Substitutions in a nanobody modeled against a winged helix transcriptional regulator

The target, from a Chroococcales two-component transcriptional regulator of the winged helix family, had the sequence: MTTRQLFVKNNPIPLTMKEFELLKYLMSHPQKVLSREKILENVWGEGFQGESNVIEVYIRYLRIKIENEDHKRLIHTVRGVGYVLREG

The starting nanobody (VHH) had the sequence: QVQLQESGGGLVQAGGSLRLSCAASGSNVKLNVMGWYRQAPGKLRELVAAIYRDGSINYADSVKGRFTISRDNAKNTVYLQMNSLKAEDTAVYYCNAQLKFGVIRIAYWGQGTQVTVSS

Computed backbone of the complex, before any changes:
Amino acid sequence: MTTRQLFVKNNPIPLTMKEFELLKYLMSHPQKVLSREKILENVWGEGFQGESNVIEVYIRYLRIKIENEDHKRLIHTVRGVGYVLREG
Amino acid sequence: QVQLQESGGGLVQAGGSLRLSCAASGSNVKLNVMGWYRQAPGKLRELVAAIYRDGSINYADSVKGRFTISRDNAKNTVYLQMNSLKAEDTAVYYCNAQLKFGVIRIAYWGQGTQVTVSS
Repeated sequence: MTTRQLFVKNNPIPLTMKEFELLKYLMSHPQKVLSREKILENVWGEGFQGESNVIEVYIRYLRIKIENEDHKRLIHTVRGVGYVLREG
Repeated sequence: QVQLQESGGGLVQAGGSLRLSCAASGSNVKLNVMGWYRQAPGKLRELVAAIYRDGSINYADSVKGRFTISRDNAKNTVYLQMNSLKAEDTAVYYCNAQLKFGVIRIAYWGQGTQVTVSS
């Protein structure tokens, strides 16, 4: 079974499976604005029937874990559209 | 989910050759680094070879000239050609892959494949 670990400035940071899936999706498309629909489809699966605000919850979880230690925003909200992973 | 599947390990006589493969699946993920580590019983896991997306390569001194790493980016697969094998090359070989962005990296490890070099 493949194992996985997140490091932020070489410090190991624990994530849940869904947090890894979301972060991996963002990191696979750096500097590209990803729509909420694309994130839902690729992280939660096509035909997801759950609460649509699940993305905002998990984005908040990731921000707490990856941004507070760097003093920089990495995950940026594009209002009305979605999210983008970029520096600056 | 990124999944790493190693193959190509086995038993080989000293002086022989083996070719390891590691395929990364889990959508269209483009990994920044792929490579191989090995661990012999009672020893720490050590780097064998790594290849970066830009094509640069890093080898452990103990395998330089004998091992060659290569990468097929279209298949997300890394290969390790192991020639002139010696008893000290006996170990479990682990595929390693990394996805990086700035100060963030996700490291993935395979289950390992046994390489045994007999005399």

The site comprised the target's N-terminal strand, a helical face running from Met17 to Met27, and a patch around Leu74 and Leu85. The binder's CDR3 paired with the strand through backbone hydrogen bonds and laid side chains on the other two surfaces. Numbering is sequential along each chain, not by an antibody scheme. All structures and binding outcomes were computed, not measured. Each candidate was made from, and compared with, the best design so far, called the template.

F101Y+V103T altered binder Phe101, which lay against target Met27, Pro30 and Leu85 through Glu87, and Val103, which touched target Lys9. This candidate was predicted to bind about as strongly as the template, which was kept. Both new residues formed hydrogen bonds with target Glu87, evidently without net benefit.

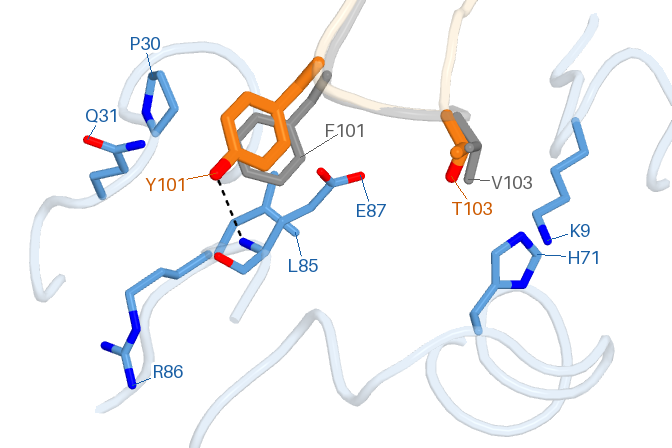
F101Y+V103T near target Lys9, Pro30 and Glu87, with old side chains gray, new ones orange and target residues blue. Only one of the repeated predictions is pictured each time, with dashes for its possible hydrogen bonds; some don't hold up in repeat predictions, and the text doesn't count them.

A107V replaced an alanine whose backbone paired with target Gln5. Relative to the template, it probably bound better in the models and was carried forward. Valine kept the pairing and added packing on target Phe7. Its branched side chain favors strand geometry, which may also have helped.

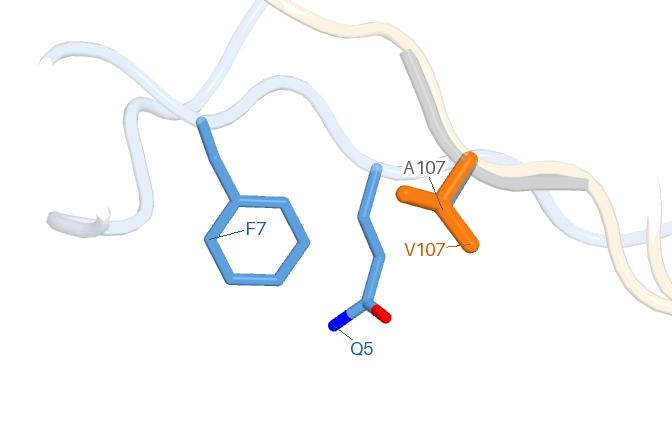
A107V beside target Gln5 and Phe7.

N32D+V103Y changed CDR1 Asn32, which had no stable target contact, and Val103, which met only target Lys9. The pair appeared to boost predicted binding and entered the template. Tyr103 retained the backbone pairing, spread across target Val8, Ile66, His71, Lys72 and Leu74, and hydrogen-bonded to the Lys72 backbone. Asp32 stayed off the interface, making tyrosine the likelier cause, although neither substitution was tested alone.

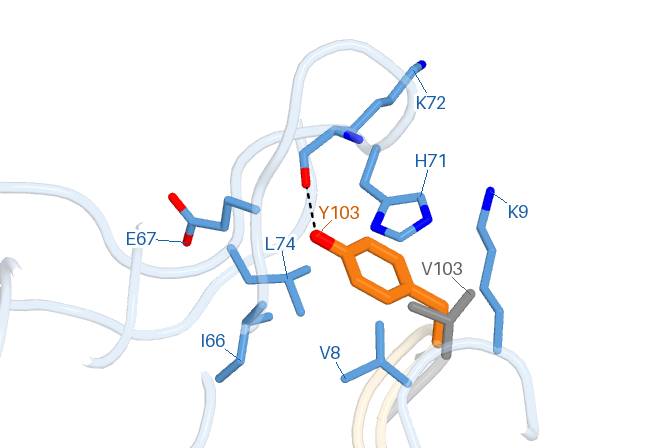
V103Y among target Val8, Lys9, Ile66, Lys72 and Leu74.

Y103D+R105N replaced that tyrosine and binder Arg105, which paired with and packed on target Phe7 and hydrogen-bonded to Asn10. This candidate was predicted to bind more weakly than the template. Backbone pairing survived, but most side-chain packing at these positions disappeared, and Asp103 sat near the like-charged target Asp70. Either effect could have contributed.

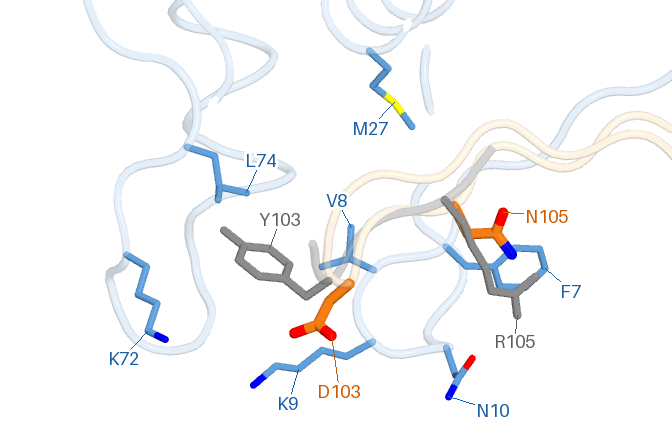
Y103D+R105N near target Phe7, Lys9, Asn10 and Leu74.

R105K exchanged the arginine on target Phe7 and Asn10 for another long, basic residue. Modeled binding was probably the same, and arginine was retained. Lysine kept the Phe7 contacts without the Asn10 hydrogen bond, suggesting that this bond was dispensable.

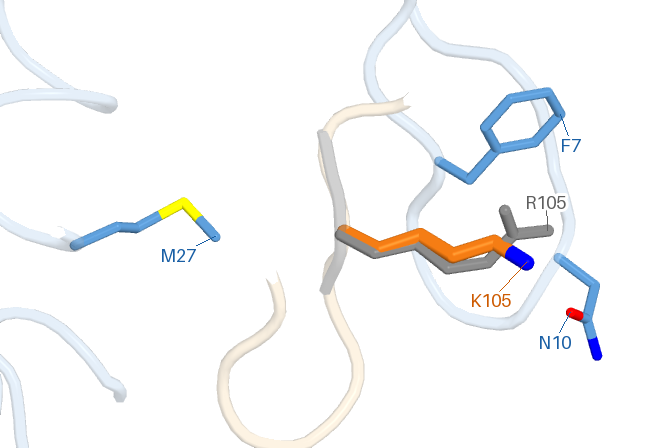
R105K beside target Phe7 and Asn10.

V107F+Y108M altered Val107, on target Gln5 and Phe7, and Tyr108, on target Thr2 and Arg4. The pair appeared to compromise predicted binding. Phe107 still touched target Phe7 but lost the Gln5 pairing, while Met108 turned to target Lys24. Backbone bonds from the binder's N terminus also vanished, suggesting that this end of the interface had loosened.

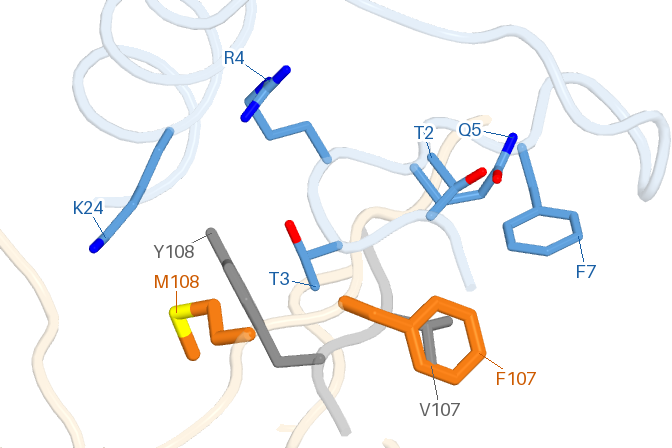
V107F+Y108M near target Thr2, Arg4, Gln5, Phe7 and Lys24.

F101Q+V107T put polar residues in place of Phe101, then on target Pro30, Leu74 and Leu85 through Glu87, and Val107, on target Gln5 and Phe7. Weaker binding was predicted. Threonine preserved valine's contacts, whereas glutamine reached only target Met27, Pro30 and Leu85. Loss of the ring's broad coverage was a plausible cause.

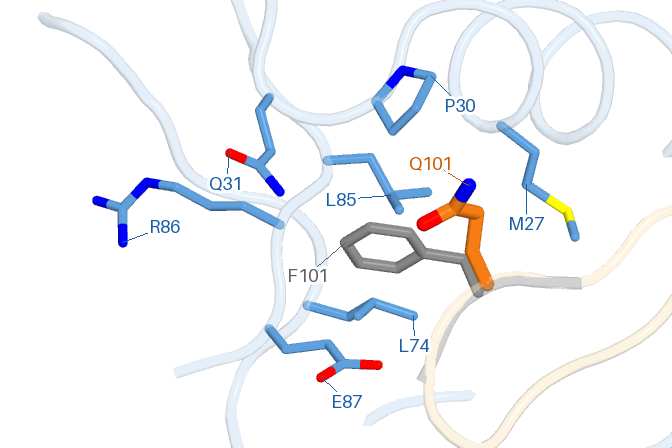
F101Q near target Met27, Pro30, Leu74 and Leu85.

S27K lengthened a CDR1 serine that only grazed target Lys24. Relative to the template, modeled binding was probably unchanged, and serine stayed. The new hydrogen bond to target Lys24 used the binder's backbone, so the lysine side chain seemed to add little.

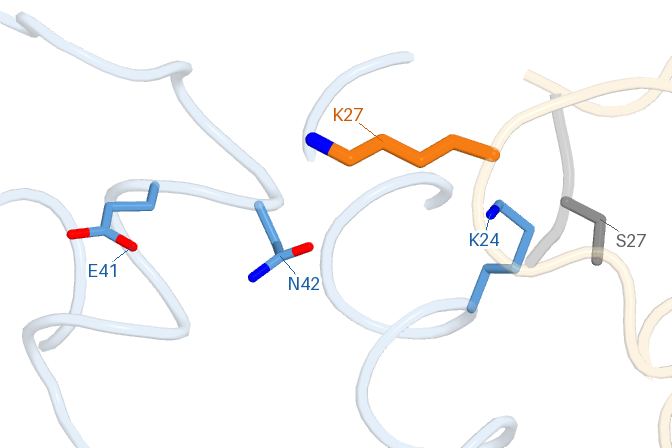
S27K near target Lys24, Glu41 and Asn42.

R105H placed a ring where arginine had met target Phe7 and Asn10. It appeared neutral in the predictions and was not adopted. Like lysine, histidine kept the pairing and packing with Phe7, suggesting that neither a long side chain nor a full positive charge was required.

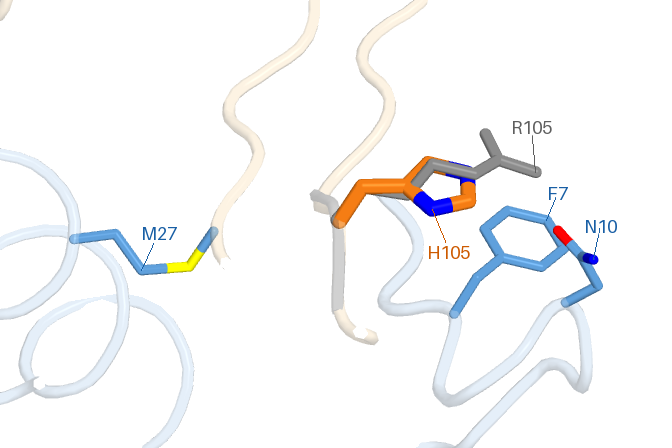
R105H beside target Phe7 and Asn10.

V107A restored the original residue in place of the valine on target Gln5 and Phe7. This candidate was predicted to bind more weakly than the template. Alanine retained both contacts here, though binder Leu99 lost target Lys24 and Arg105 lost target Asn10. Valine's advantage may therefore have come from fuller packing or a steadier strand.

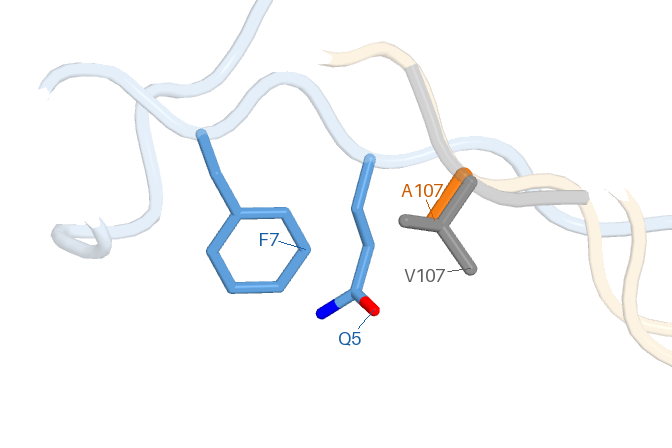
V107A beside target Gln5 and Phe7.

R105P replaced the arginine whose backbone paired with target Phe7. Relative to the template, predicted binding was far worse. No reliable bound arrangement emerged, so contacts could not be assigned. Proline lacks an amide hydrogen and restricts the backbone, and it probably disrupted the strand pairing that lysine, histidine and asparagine had all preserved.

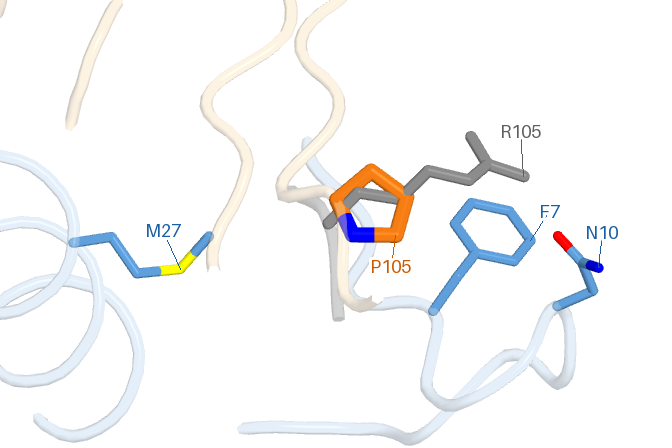
R105P overlaid on the template's pose near target Phe7 and Asn10.

F101N+Y103W changed both aromatic residues flanking target Leu74, Phe101 on the Leu85 side and Tyr103 on the Ile66 side. The pair appeared to compromise modeled binding. Asn101 touched only target Leu85. Trp103 still packed widely, on target Lys9 and Lys72 through Leu74, and hydrogen-bonded to the Ile66 backbone. The shrinkage at 101 was the likelier liability, but tryptophan's own effect remained unresolved.

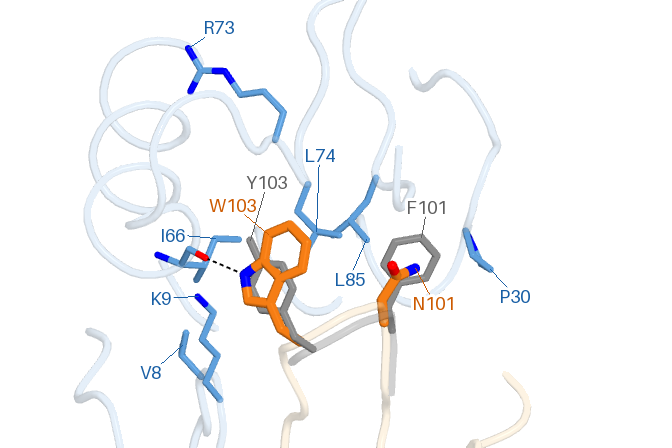
F101N+Y103W near target Lys9, Pro30, Ile66, Leu74 and Leu85.

L99Y+I106V altered Leu99, on target Lys24, and Ile106, on target Phe20, Leu23, Lys24 and Met27. This candidate was predicted to bind more weakly than the template. Tyr99 shifted to target Met27, and the shorter Val106 no longer reached Leu23 or Lys24. The helical face was probably less well filled, though either substitution could have been responsible.

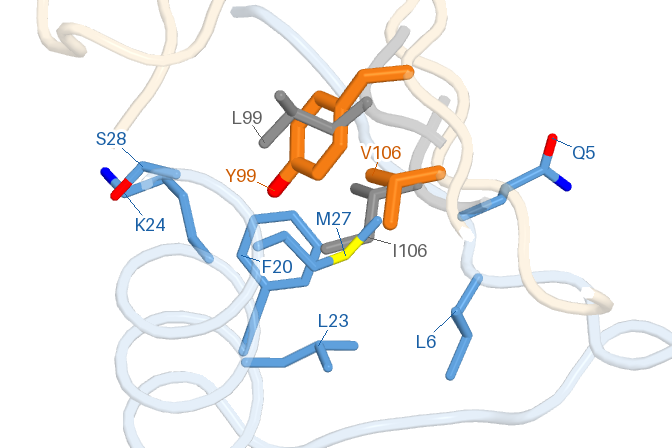
L99Y+I106V against target Phe20, Leu23, Lys24 and Met27.

G102R added a side chain where glycine had scarcely met target Glu87. Modeled binding was probably the same, and glycine was kept. Arginine packed on target Leu74 and Glu87 without forming a salt bridge. Binder Tyr103 and Ile104 each gave up some packing, perhaps offsetting the gain.

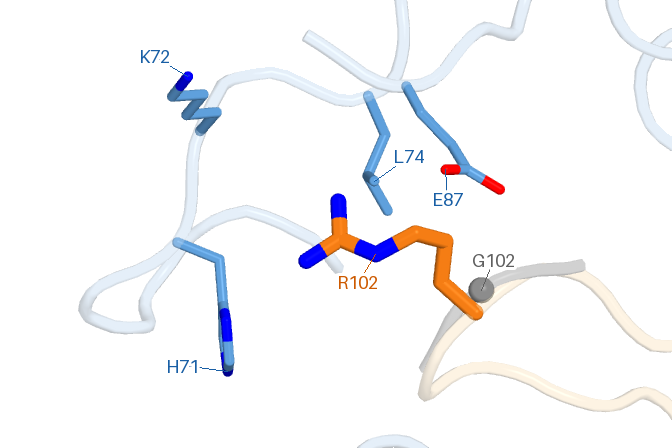
G102R near target Lys72, Leu74 and Glu87.

L99D+F101I replaced the leucine on target Lys24 and the phenylalanine spanning target Pro30, Leu74 and Leu85 through Glu87. The pair appeared to reduce predicted binding. Asp99 lay on target Met27 with no salt bridge to Lys24, and Ile101 reached only Met27 and Leu85. A charge against a nonpolar residue and the smaller footprint at 101 were both plausible costs.

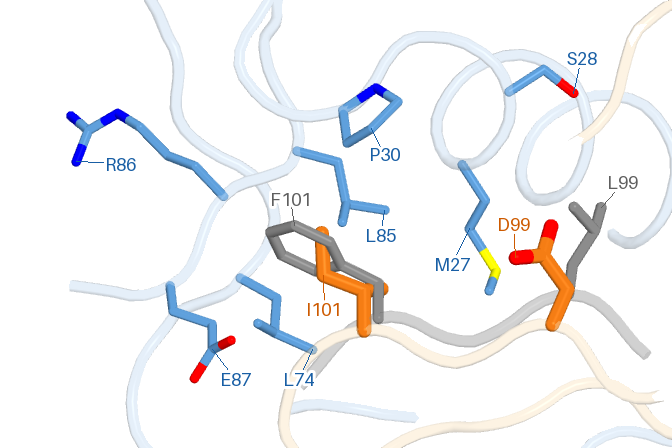
L99D+F101I near target Met27, Pro30, Leu74 and Leu85.

Y108W enlarged the ring resting on target Thr2 and Arg4. This candidate was predicted to bind about as strongly as the template and was not carried forward. Tryptophan kept those contacts and reached target Lys24, but binder Leu99 lost Lys24 and Val2 lost its bond to target Arg4, apparently an even trade.

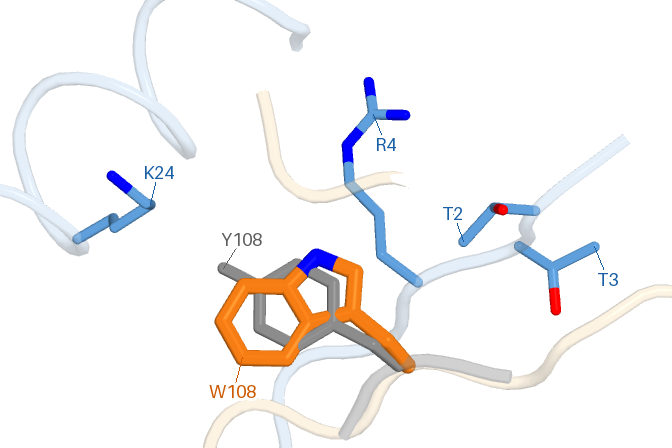
Y108W near target Thr2, Arg4 and Lys24.

S27D+Y103L changed the serine bordering target Lys24 and the tyrosine extending from target Val8 to Leu74. Relative to the template, modeled binding was probably worse. Asp27 formed a salt bridge with target Lys24, but Leu103 touched only target Lys9. Any benefit from the charge pair seemed too small to replace the tyrosine's packing and hydrogen bond.

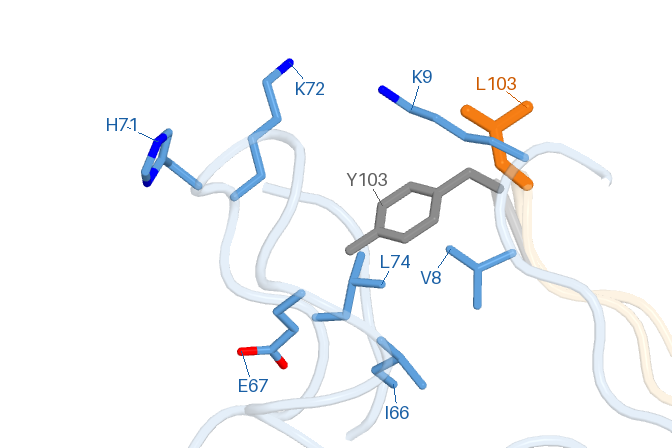
Y103L near target Val8, Lys9, Ile66, Lys72 and Leu74.

L31F replaced a CDR1 leucine with no persistent target contact. It appeared to boost predicted binding and became the template. Phe31 also stayed clear of the target, although binder Val29 gained packing on target Lys24 and Phe101 on target Gln31. An indirect effect on loop shape was possible, but the contacts did not establish a cause.

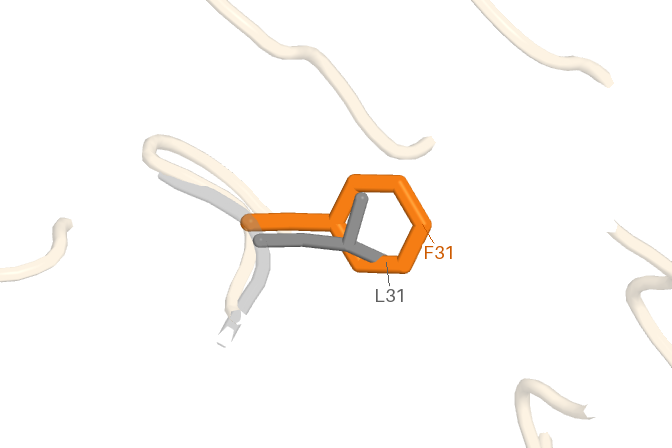
L31F, with no target residue close enough to be drawn.

The best design carried L31F+N32D+V103Y+A107V. It had a confidently modeled interface and was predicted to bind far better than the starting nanobody. Its sequence was: QVQLQESGGGLVQAGGSLRLSCAASGSNVKFDVMGWYRQAPGKLRELVAAIYRDGSINYADSVKGRFTISRDNAKNTVYLQMNSLKAEDTAVYYCNAQLKFGYIRIVYWGQGTQVTVSS

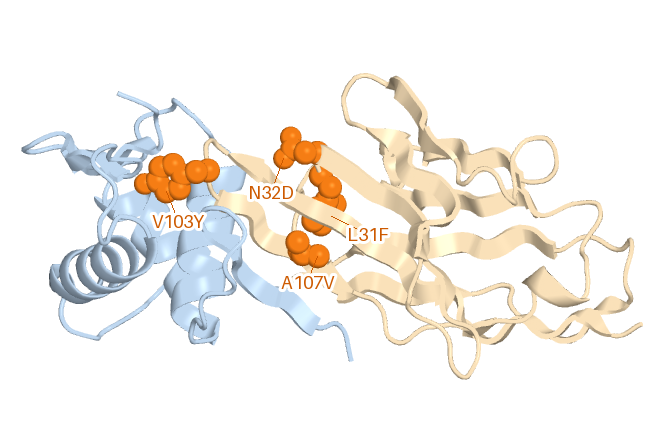
The final complex, with the target pale blue, the binder pale orange and side chains differing from the start as orange spheres.

Overall, the predictions favored an unbroken binder strand, with positions 103, 105, 107 and 109 pairing with target Lys9, Phe7, Gln5 and Thr3. Valine was preferred to alanine at 107. Position 105 accepted arginine, lysine or histidine over target Phe7, and 108 accepted tyrosine or tryptophan over target Thr2 and Arg4. Binder Ile104 and Ile106 supplied nonpolar packing around target Leu23 and Met27, although Ile104 was never varied. The favored designs placed aromatic rings at 101, toward target Pro30 and Leu85, and at 103, where tyrosine bridged target Val8, Ile66 and Leu74. Phenylalanine at 31 helped without direct contact.

The predictions argued most strongly against proline at 105. They also disfavored smaller residues replacing Phe101, Tyr103 or Ile106, and a negative charge at 103, though that evidence came from paired substitutions. Added charges at 27 and 102 brought no evident predicted gain.